The target is large ribosomal subunit protein uL29.

Target sequence: MTILHPSEIRDMTPAEREAELEELETELLNSKAVQAAGGAPEDPGRIKEIRRAIARIKTIQREEGDLE

Starting nanobody sequence: QVQLQESGGGLVQSGGSLRLSCAASRNISSFRSMGWYRQAPGNQRELVASIWSSGRTVYVDSVKGRFTISRDIAENTVYLQMNSLNPEDTAVYYCKGRDYEGYVSRSYWGKGTQVTVSS

Structure prediction before any mutation:
Amino acid sequence: MTILHPSEIRDMTPAEREAELEELETELLNSKAVQAAGGAPEDPGRIKEIRRAIARIKTIQREEGDLE
Amino acid sequence: QVQLQESGGGLVQSGGSLRLSCAASRNISSFRSMGWYRQAPGNQRELVASIWSSGRTVYVDSVKGRFTISRDIAENTVYLQMNSLNPEDTAVYYCKGRDYEGYVSRSYWGKGTQVTVSS
């Protein structure tokens, strides 16, 4: 299961890719903070898909030249 | 089956203002992001503004300081306030929504509303 296919990421503008990346990284960071505080554990499948989506966005940012 | 309906377009003189509305058939808090895109004749559809579920916003440089995206969850509506309009803003404006249903990403588009800015 894949929450962001490469084709969807390629259809984004550079600004949209940066925003999505920041949102996903924030979501991942918040999940870790909740677990460290003893809260309910996050769905491991969700966490895995977030990490994969982050990696895909970073790869496509490099391919498309979004970063200098 | 999600439907997005744009309204508020029309003819306006240069320097004027318009507010576009995008009414959704579903709770807009369920969208990952919503946004406005525009397409002038002969051009590709381009981003104007987007708003994420967190409240984070993104604008194309040409509209920063002039356009404001916002949302009203109670009304299930996303707005684009367009100030200081110029003829280069003339385009069909489309509303877009994105969500993740389960782990499947989906995008939804409205039919568009015409904005024409006269000199």
């Amino acid at each position: 299961m894949t929450i962001l296919h490469p084709s969807e990421i390629r259809d984004m503008t550079p600004a949209e890719r940066e925003a999505e990346l920041e949102e996903l990284e924030t979501e991942l960071l918040n999940s870790k903070a909740v677990q460290a505080a003893g809260g309910a554990p996050e769905d491991p499948g969700r966490i895995k898909e977030i990490r994969r989506a982050i990696a895909r966005i970073k790869t496509i940012q490099r391919e498309e030249g979004d970063l200098e | 089956q999600v439907q997005l309906q744009e309204s508020g377009g029309g003819l306006v003189q240069s320097g004027g203002s318009l507010r576009l509305s995008c009414a959704a058939s579903r709770n807009i808090s369920s969208f990952r992001s919503m946004g406005w895109y525009r397409q002038a004749p002969g051009n590709q559809r381009e981003l104007v503004a987007s708003i994420w579920s967190s409240g984070r916003t993104v604008y194309v440089d040409s509209v920063k300081g002039r356009f404001t995206i916002s949302r009203d969850i109670a009304e299930n509506t996303v707005y684009l306030q367009m100030n200081s309009l110029n003829p280069e803003d003339t385009a069909v404006y489309y509303c877009k929504g994105r969500d993740y249903e389960g782990y499947v990403s989906r995008s939804y588009w409205g039919k568009g509303t015409q904005v024409t800015v006269s000199s």

Every structure and every effect on binding described here is computed, not measured.

## Variant 1

Q: Binder Ser53 in CDR2 has no steady target contact. Tyr103 in CDR3 lies against target Met1, Gly45, Arg46 and Glu49, and hydrogen-bonds to Asp43 and the backbones of Ile3 and Arg46. What does S53N + Y103K do?

A: It is expected to enhance affinity, and replaces the starting design as the reference, the design that subsequent variants build on and are compared with. Asn53 finds no steady partner and Lys103 touches only target Met1, but binder Arg56 gains packing against target Glu22 and a salt bridge to Glu23. The benefit may be indirect, and neither substitution can be credited alone.

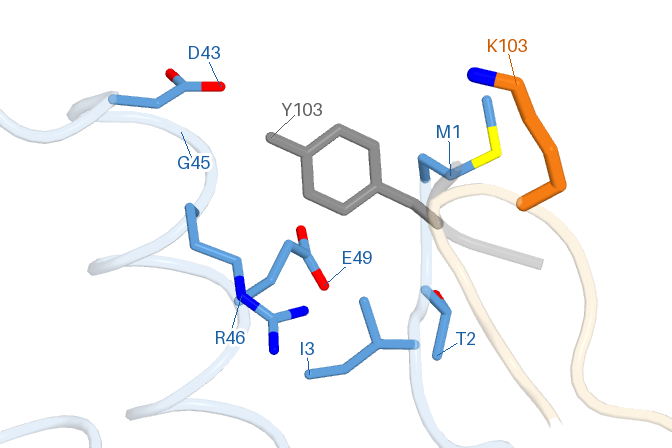
Y103K, with the old side chain in gray, the new in orange, and target residues including Met1, Ile3, Asp43 and Arg46 in blue. Here and below, any dashes link polar atoms that lie close in one sampled model; only those that persist from model to model count as bonds in the text.

## Variant 2

Q: Binder Arg32 in CDR1 forms salt bridges with target Glu20 and Glu27, while Lys103 rests against target Met1. How does R32Y + K103M fare?

A: It is expected to be a weaker binder, so the reference stands. The complex cannot be modelled reliably, leaving the new contacts unknown. Removing two positive charges near an acidic surface may contribute.

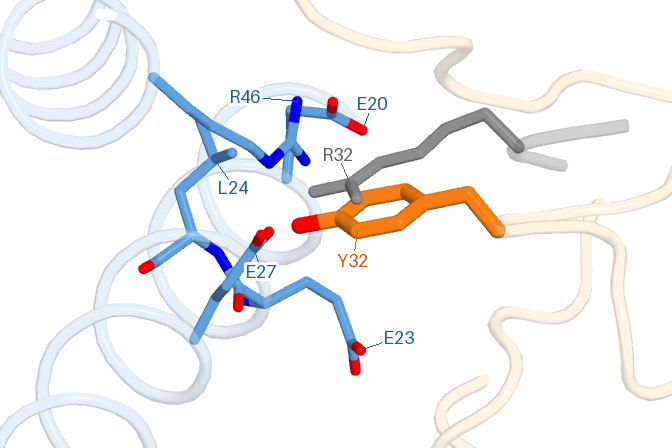
R32Y beside target Glu20, Glu23, Glu27 and Arg46.

## Variant 3

Q: Two binder CDR3 residues meet target Glu20: Arg98 through a salt bridge and Tyr100 through a hydrogen bond. Tyr100 also touches target Ile3. What follows from R98H + Y100Q?

A: The pair is predicted to destabilize the complex greatly and is dropped. No trustworthy binding geometry emerges. Histidine is shorter than arginine and mostly neutral, and glutamine has no ring, so the hold on both Glu20 and Ile3 may suffer.

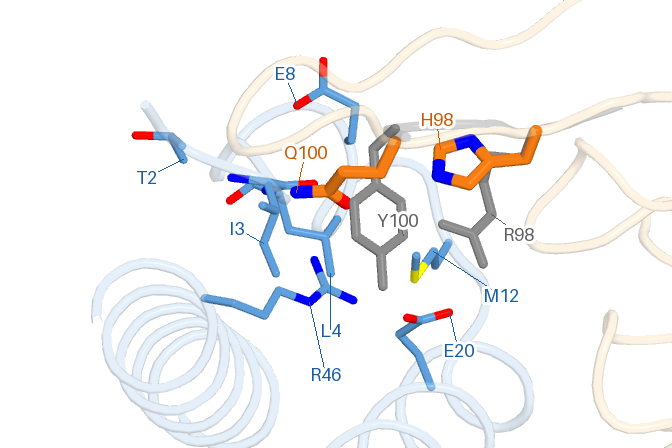
R98H + Y100Q laid onto the reference pose, near target Ile3, Leu4 and Glu20.

## Variant 4

Q: Binder Arg98 pairs with target Glu20, and binder Lys103 contacts target Met1. What is the effect of R98P + K103L?

A: The predicted effect is negative, and the reference is retained. The binder's placement is uncertain. Proline cannot replace the salt bridge and may distort CDR3, although the leucine could share the blame.

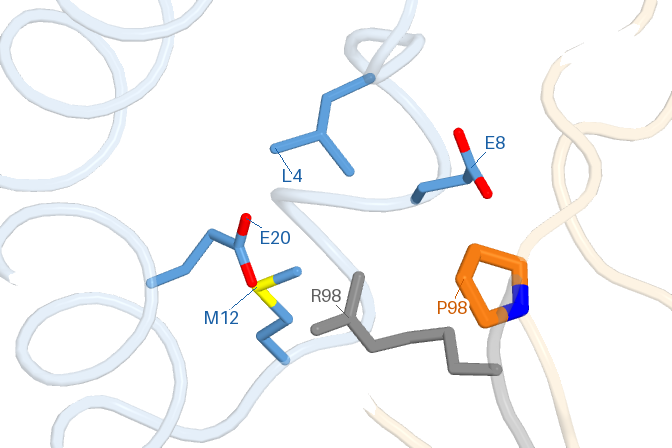
R98P with target Leu4, Glu8, Met12 and Glu20.

## Variant 5

Q: Binder Arg56 in CDR2 lies over Ala19 and Glu22 on a target helix, forming salt bridges with Glu22 and Glu23. What happens with R56P?

A: It is expected to reduce affinity sharply and is not kept. No dependable bound structure is obtained. This lone substitution removes a long, positive side chain from an acidic patch and also constrains the loop backbone; either could explain the loss.

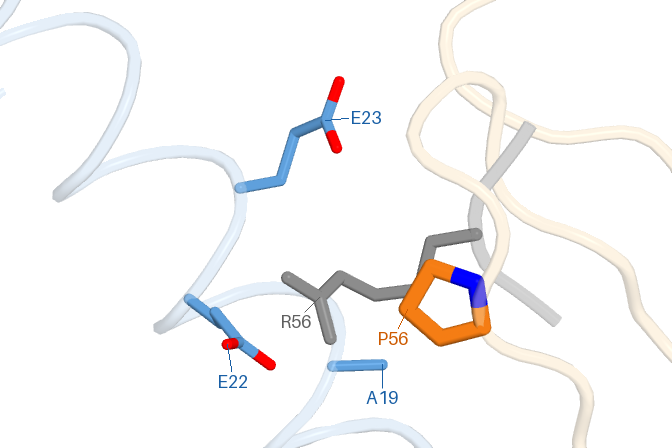
R56P opposite target Ala19, Glu22 and Glu23.

## Variant 6

Q: Binder Ser54 in CDR2 hydrogen-bonds to target Glu23, near the salt bridges from binder Arg56 to Glu22 and Glu23. How does S54K + R56Y compare with the reference?

A: It is expected to be a much weaker binder and is set aside. Its contacts cannot be assigned with confidence. A nearby lysine apparently does not make up for the arginine, suggesting that the placement of the charge matters, though the lysine could itself be harmful.

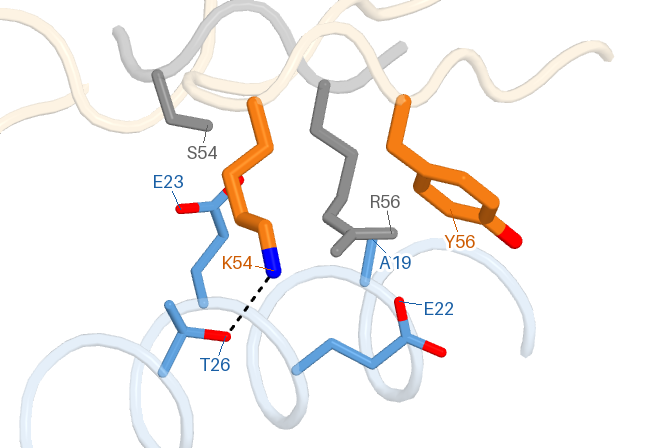
S54K + R56Y alongside target Ala19, Glu22, Glu23 and Thr26.

## Variant 7

Q: Binder Arg56 engages target Ala19, Glu22 and Glu23, whereas Gly102 in CDR3 only grazes target Met1. What does R56S + G102S do?

A: It is predicted to destabilize the complex, so neither substitution is carried forward. The bound arrangement is unresolved. Serine lacks arginine's reach and charge, which probably matters, but replacing a flexible glycine may also carry a cost.

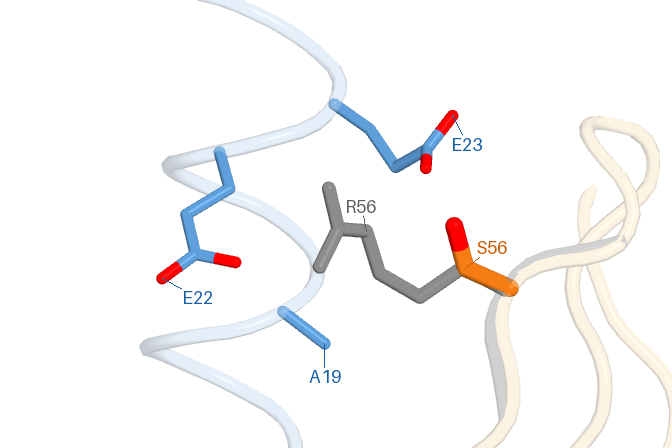
R56S laid onto the reference pose, with target Ala19, Glu22 and Glu23.

## Variant 8

Q: In the binder's CDR2, Trp52 covers target Glu16, Ala19, Glu20 and Glu23 and hydrogen-bonds to Glu20, while Val58 touches target Ala15. What comes of W52K + V58A?

A: The predicted effect is strongly negative, and the reference stays. No convincing model of the complex results. Both substitutions remove nonpolar surface, and lysine's complementary charge probably cannot replace a broad ring spanning successive turns of the helix.

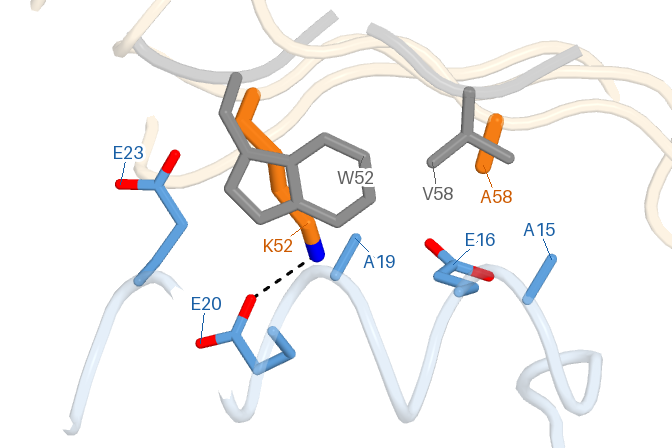
W52K + V58A with target Ala15, Glu16, Ala19, Glu20 and Glu23.

## Variant 9

Q: Binder Arg32 makes salt bridges to target Glu20 and Glu27. What does R32I do on its own?

A: It is expected to reduce affinity and is discarded. Where the isoleucine would sit is unclear. In this reference, it presumably gives up the salt bridges without supplying enough packing in return.

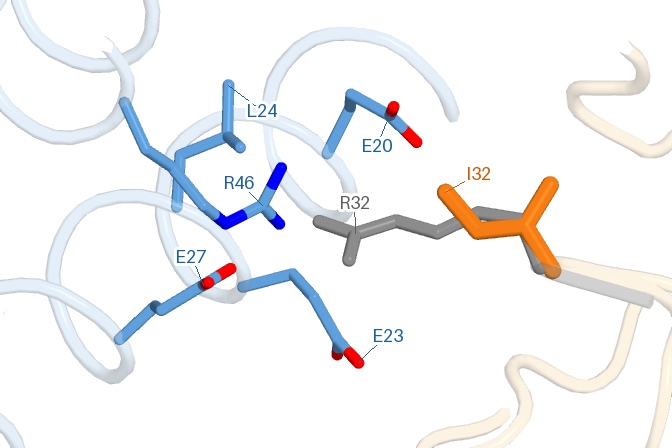
R32I near target Glu20, Glu23, Leu24 and Glu27.

## Variant 10

Q: Binder Ser54 offers a hydrogen bond to target Glu23. How does S54L fare?

A: It is expected to be a stronger binder and becomes the reference. Leu54 nestles against target Glu22, Glu23 and Thr26, and the backbones of binder Leu54 and Asn53 hydrogen-bond to Glu23. Binder Arg56 shifts its packing from target Glu22 to Glu18, and binder Val58 reaches Glu16. Hydrogen bonds from binder Tyr37 to Glu16 and Trp52 to Glu20 are lost.

The added packing likely outweighs these losses: even an acidic helix offers nonpolar surface, in glutamate's methylene groups and threonine's methyl.

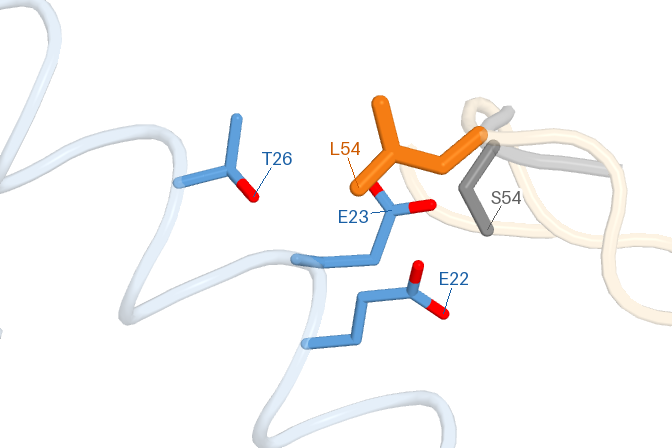
S54L with target Glu22, Glu23 and Thr26, the previous binder laid onto the new pose.

## Variant 11

Q: Binder Arg56 now lies along target Glu18 and Ala19 and forms a salt bridge with Glu22. What is the effect of R56H?

A: It is predicted to destabilize the complex severely, so arginine stays. The variant cannot be placed reliably on the target. As with proline, tyrosine and serine here, the likely problem is the absence of a long, positively charged side chain that reaches Glu22.

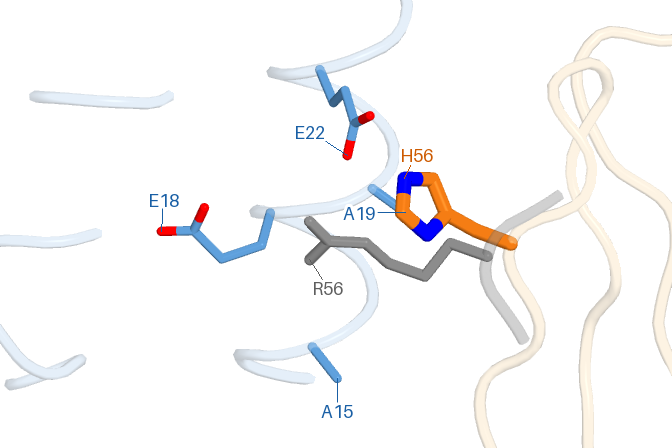
R56H beside target Ala15, Glu18, Ala19 and Glu22.

## Variant 12

Q: In this reference, binder Lys103 touches target Gly45 and Glu49 and shares a backbone hydrogen bond with Ile3. Binder Ser105, also in CDR3, touches target Ile3 and hydrogen-bonds to Glu8. What does K103E + S105N do?

A: The predicted effect is negative, and the pair is not adopted. Asn105 preserves serine's contacts, but Glu103 loses lysine's and merely brushes target Met1. That points toward position 103, where a carboxylate may be repelled by target Asp43 and Glu49, although the substitutions are not tested separately.

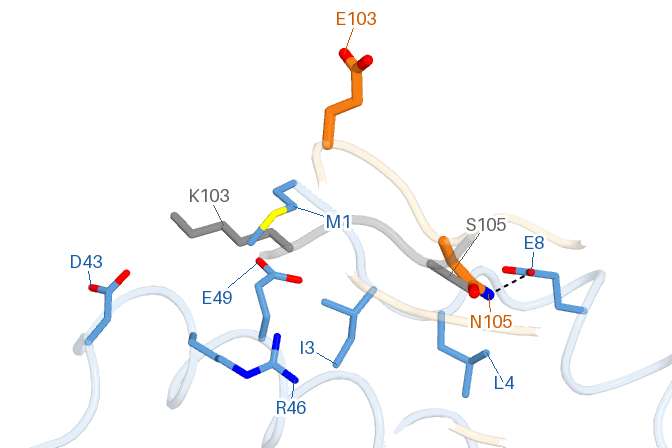
K103E + S105N among target Met1, Ile3, Glu8, Asp43 and Glu49.

## Variant 13

Q: Binder Arg32 now pairs with target Glu27 but sits near the like charge of target Arg46. Binder Lys103 contacts target Ile3, Gly45 and Glu49. What follows from R32V + K103N?

A: The pair is expected to enhance affinity and joins the reference. Val32 rests against target Glu23, while Asn103 lies against target Arg46 and hydrogen-bonds to it. Binder Ser105 trades its packing with target Ile3 for a backbone hydrogen bond.

Less positive charge around Arg46, together with the new contacts, may repay the lost salt bridge. Since R32I alone is predicted to weaken binding, removing arginine seems insufficient; valine's smaller size, Asn103 or the intervening S54L could make the difference.

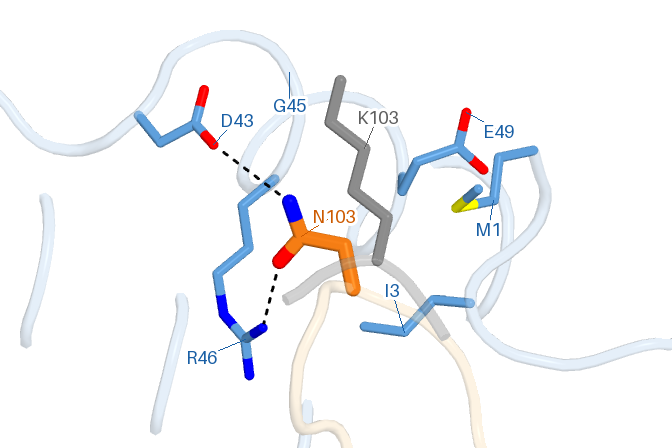
K103N with target Ile3, Gly45, Arg46 and Glu49.

## Variant 14

Q: Binder Val32 contacts target Glu23, and Ser50 in CDR2 only just reaches target Glu16. How does V32T + S50N compare?

A: It is expected to be a weaker binder, leaving the reference unchanged. Thr32 still touches Glu23, and Asn50 has no lasting contact. Binder Trp52 swaps packing against target Glu20 for a hydrogen bond, and binder Tyr100 adds packing with target Leu4 and Glu20. These contacts do not explain the decline.

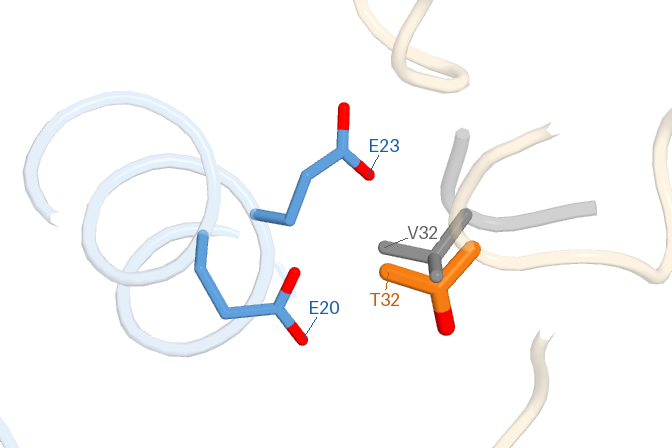
V32T next to target Glu20 and Glu23.

## Variant 15

Q: Binder Val32 and Trp52 both touch target Glu23, and the tryptophan also covers Glu16, Ala19 and Glu20. What happens with V32K + W52I?

A: The pair is expected to reduce affinity greatly and is dropped. No clear binding mode is found. Isoleucine probably cannot match the ring's coverage, echoing the variant containing W52K, though both include a second substitution.

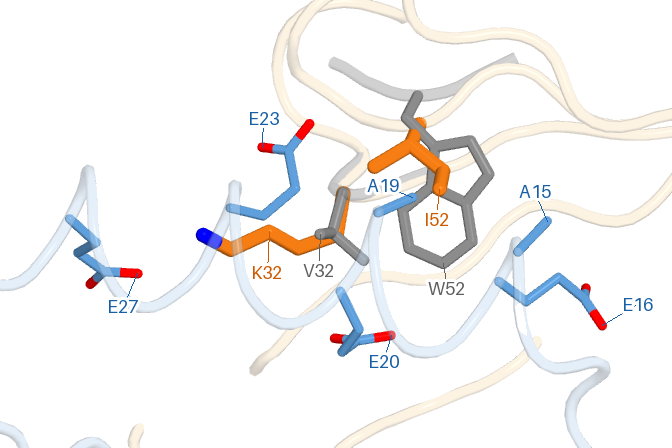
V32K + W52I laid onto the reference pose, near target Glu16, Ala19, Glu20, Glu23 and Glu27.

## Variant 16

Q: Binder Met34 in CDR1 makes no steady target contact. Binder Tyr100 touches target Ile3 and Leu24 and hydrogen-bonds to Glu20 and, through its own backbone, to Arg46. What does M34I + Y100H do?

A: It is predicted to stabilize the complex greatly and becomes the reference. His100 keeps all of those contacts except Leu24, and Ile34 has no steady target partner either. The backbone hydrogen bond of binder Ser105 moves from target Ile3 to Thr2. The contacts alone do not account for so large a gain. A smaller ring may fit better, or Ile34 may adjust the loops from within.

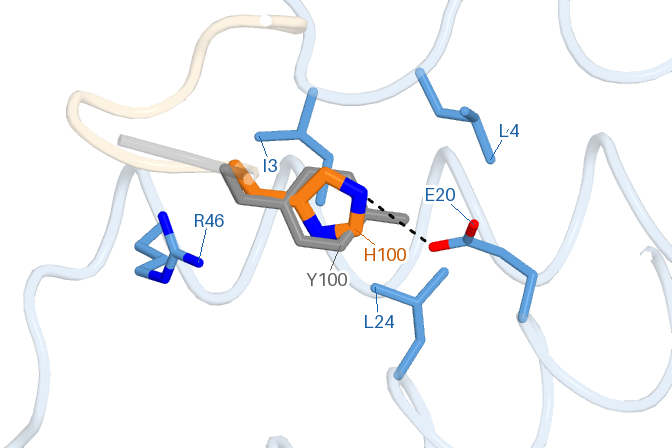
Y100H amid target Ile3, Leu4, Glu20, Leu24 and Arg46.

## Variant 17

Q: Binder Leu54 sits against target Glu22, Glu23 and Thr26, with a backbone hydrogen bond to Glu23. Binder Asn103 touches and hydrogen-bonds to target Arg46. What comes of L54K + N103Q?

A: The predicted effect is strongly negative, so the reference holds. Lys54 keeps leucine's contacts. Gln103 touches target Met1, Gly45 and Arg46 but hydrogen-bonds to Asp43 instead of Arg46, and binder Ser105 loses its backbone bond to target Thr2. Those altered bonds, or the cost of partly burying lysine, may contribute, though the size of the loss is not evident from the contacts.

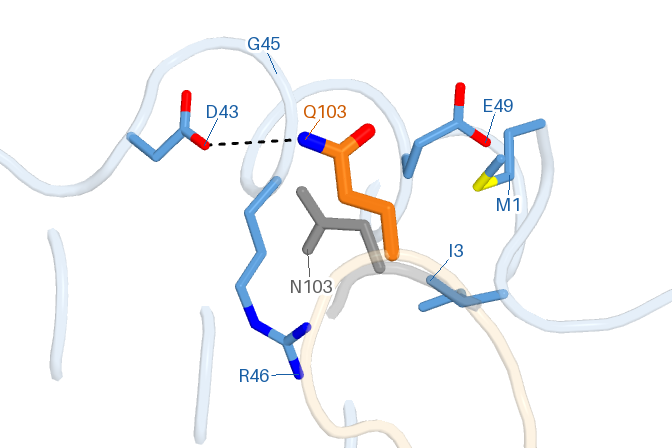
N103Q with target Met1, Asp43, Gly45 and Arg46.

## The best design

Variant 16 is the best overall and is expected to be a much stronger binder than the start. It carries R32V + M34I + S53N + S54L + Y100H + Y103N.

Final sequence: QVQLQESGGGLVQSGGSLRLSCAASRNISSFVSIGWYRQAPGNQRELVASIWNLGRTVYVDSVKGRFTISRDIAENTVYLQMNSLNPEDTAVYYCKGRDHEGNVSRSYWGKGTQVTVSS

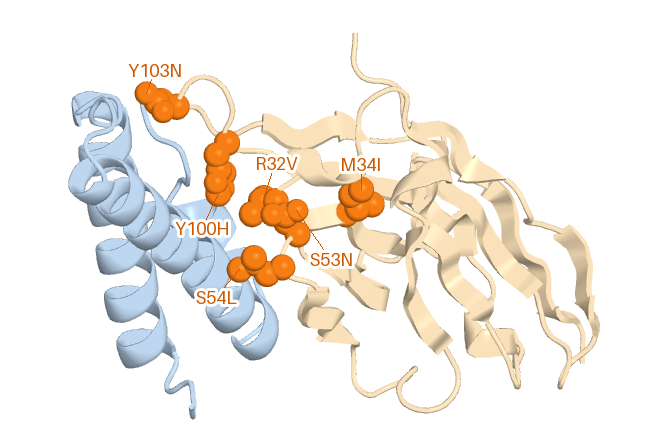
The final complex, with the target in pale blue, the binder in pale orange and side chains that differ from the start as orange spheres.

## What this target wants

Along the target's acidic helix, the predictions favor broad packing combined with well-placed positive charge. On the binder, that means aromatic Trp52, nonpolar Leu54 and Val58, and arginines at 56 and 98 to pair with target Glu22 and Glu20, respectively. Single substitutions support Leu54 and Arg56 most directly.

Toward the target's N-terminus and Arg46, they favor compact polar residues in CDR3: His100 hydrogen-bonding to target Glu20 and Arg46, Asn103 to Arg46, and Ser105 to Thr2 and Glu8. Binder His100 is supported only together with Ile34, and Asn103 together with the small, nonpolar Val32.

The predictions disfavor replacing binder Arg56 and, on evidence from paired substitutions, replacing Trp52 or Arg98, or putting glutamate at 103. Nor do they reward positive charge everywhere: despite the acidic surface, every variant with lysine at binder position 32, 52 or 54 is expected to bind much more weakly.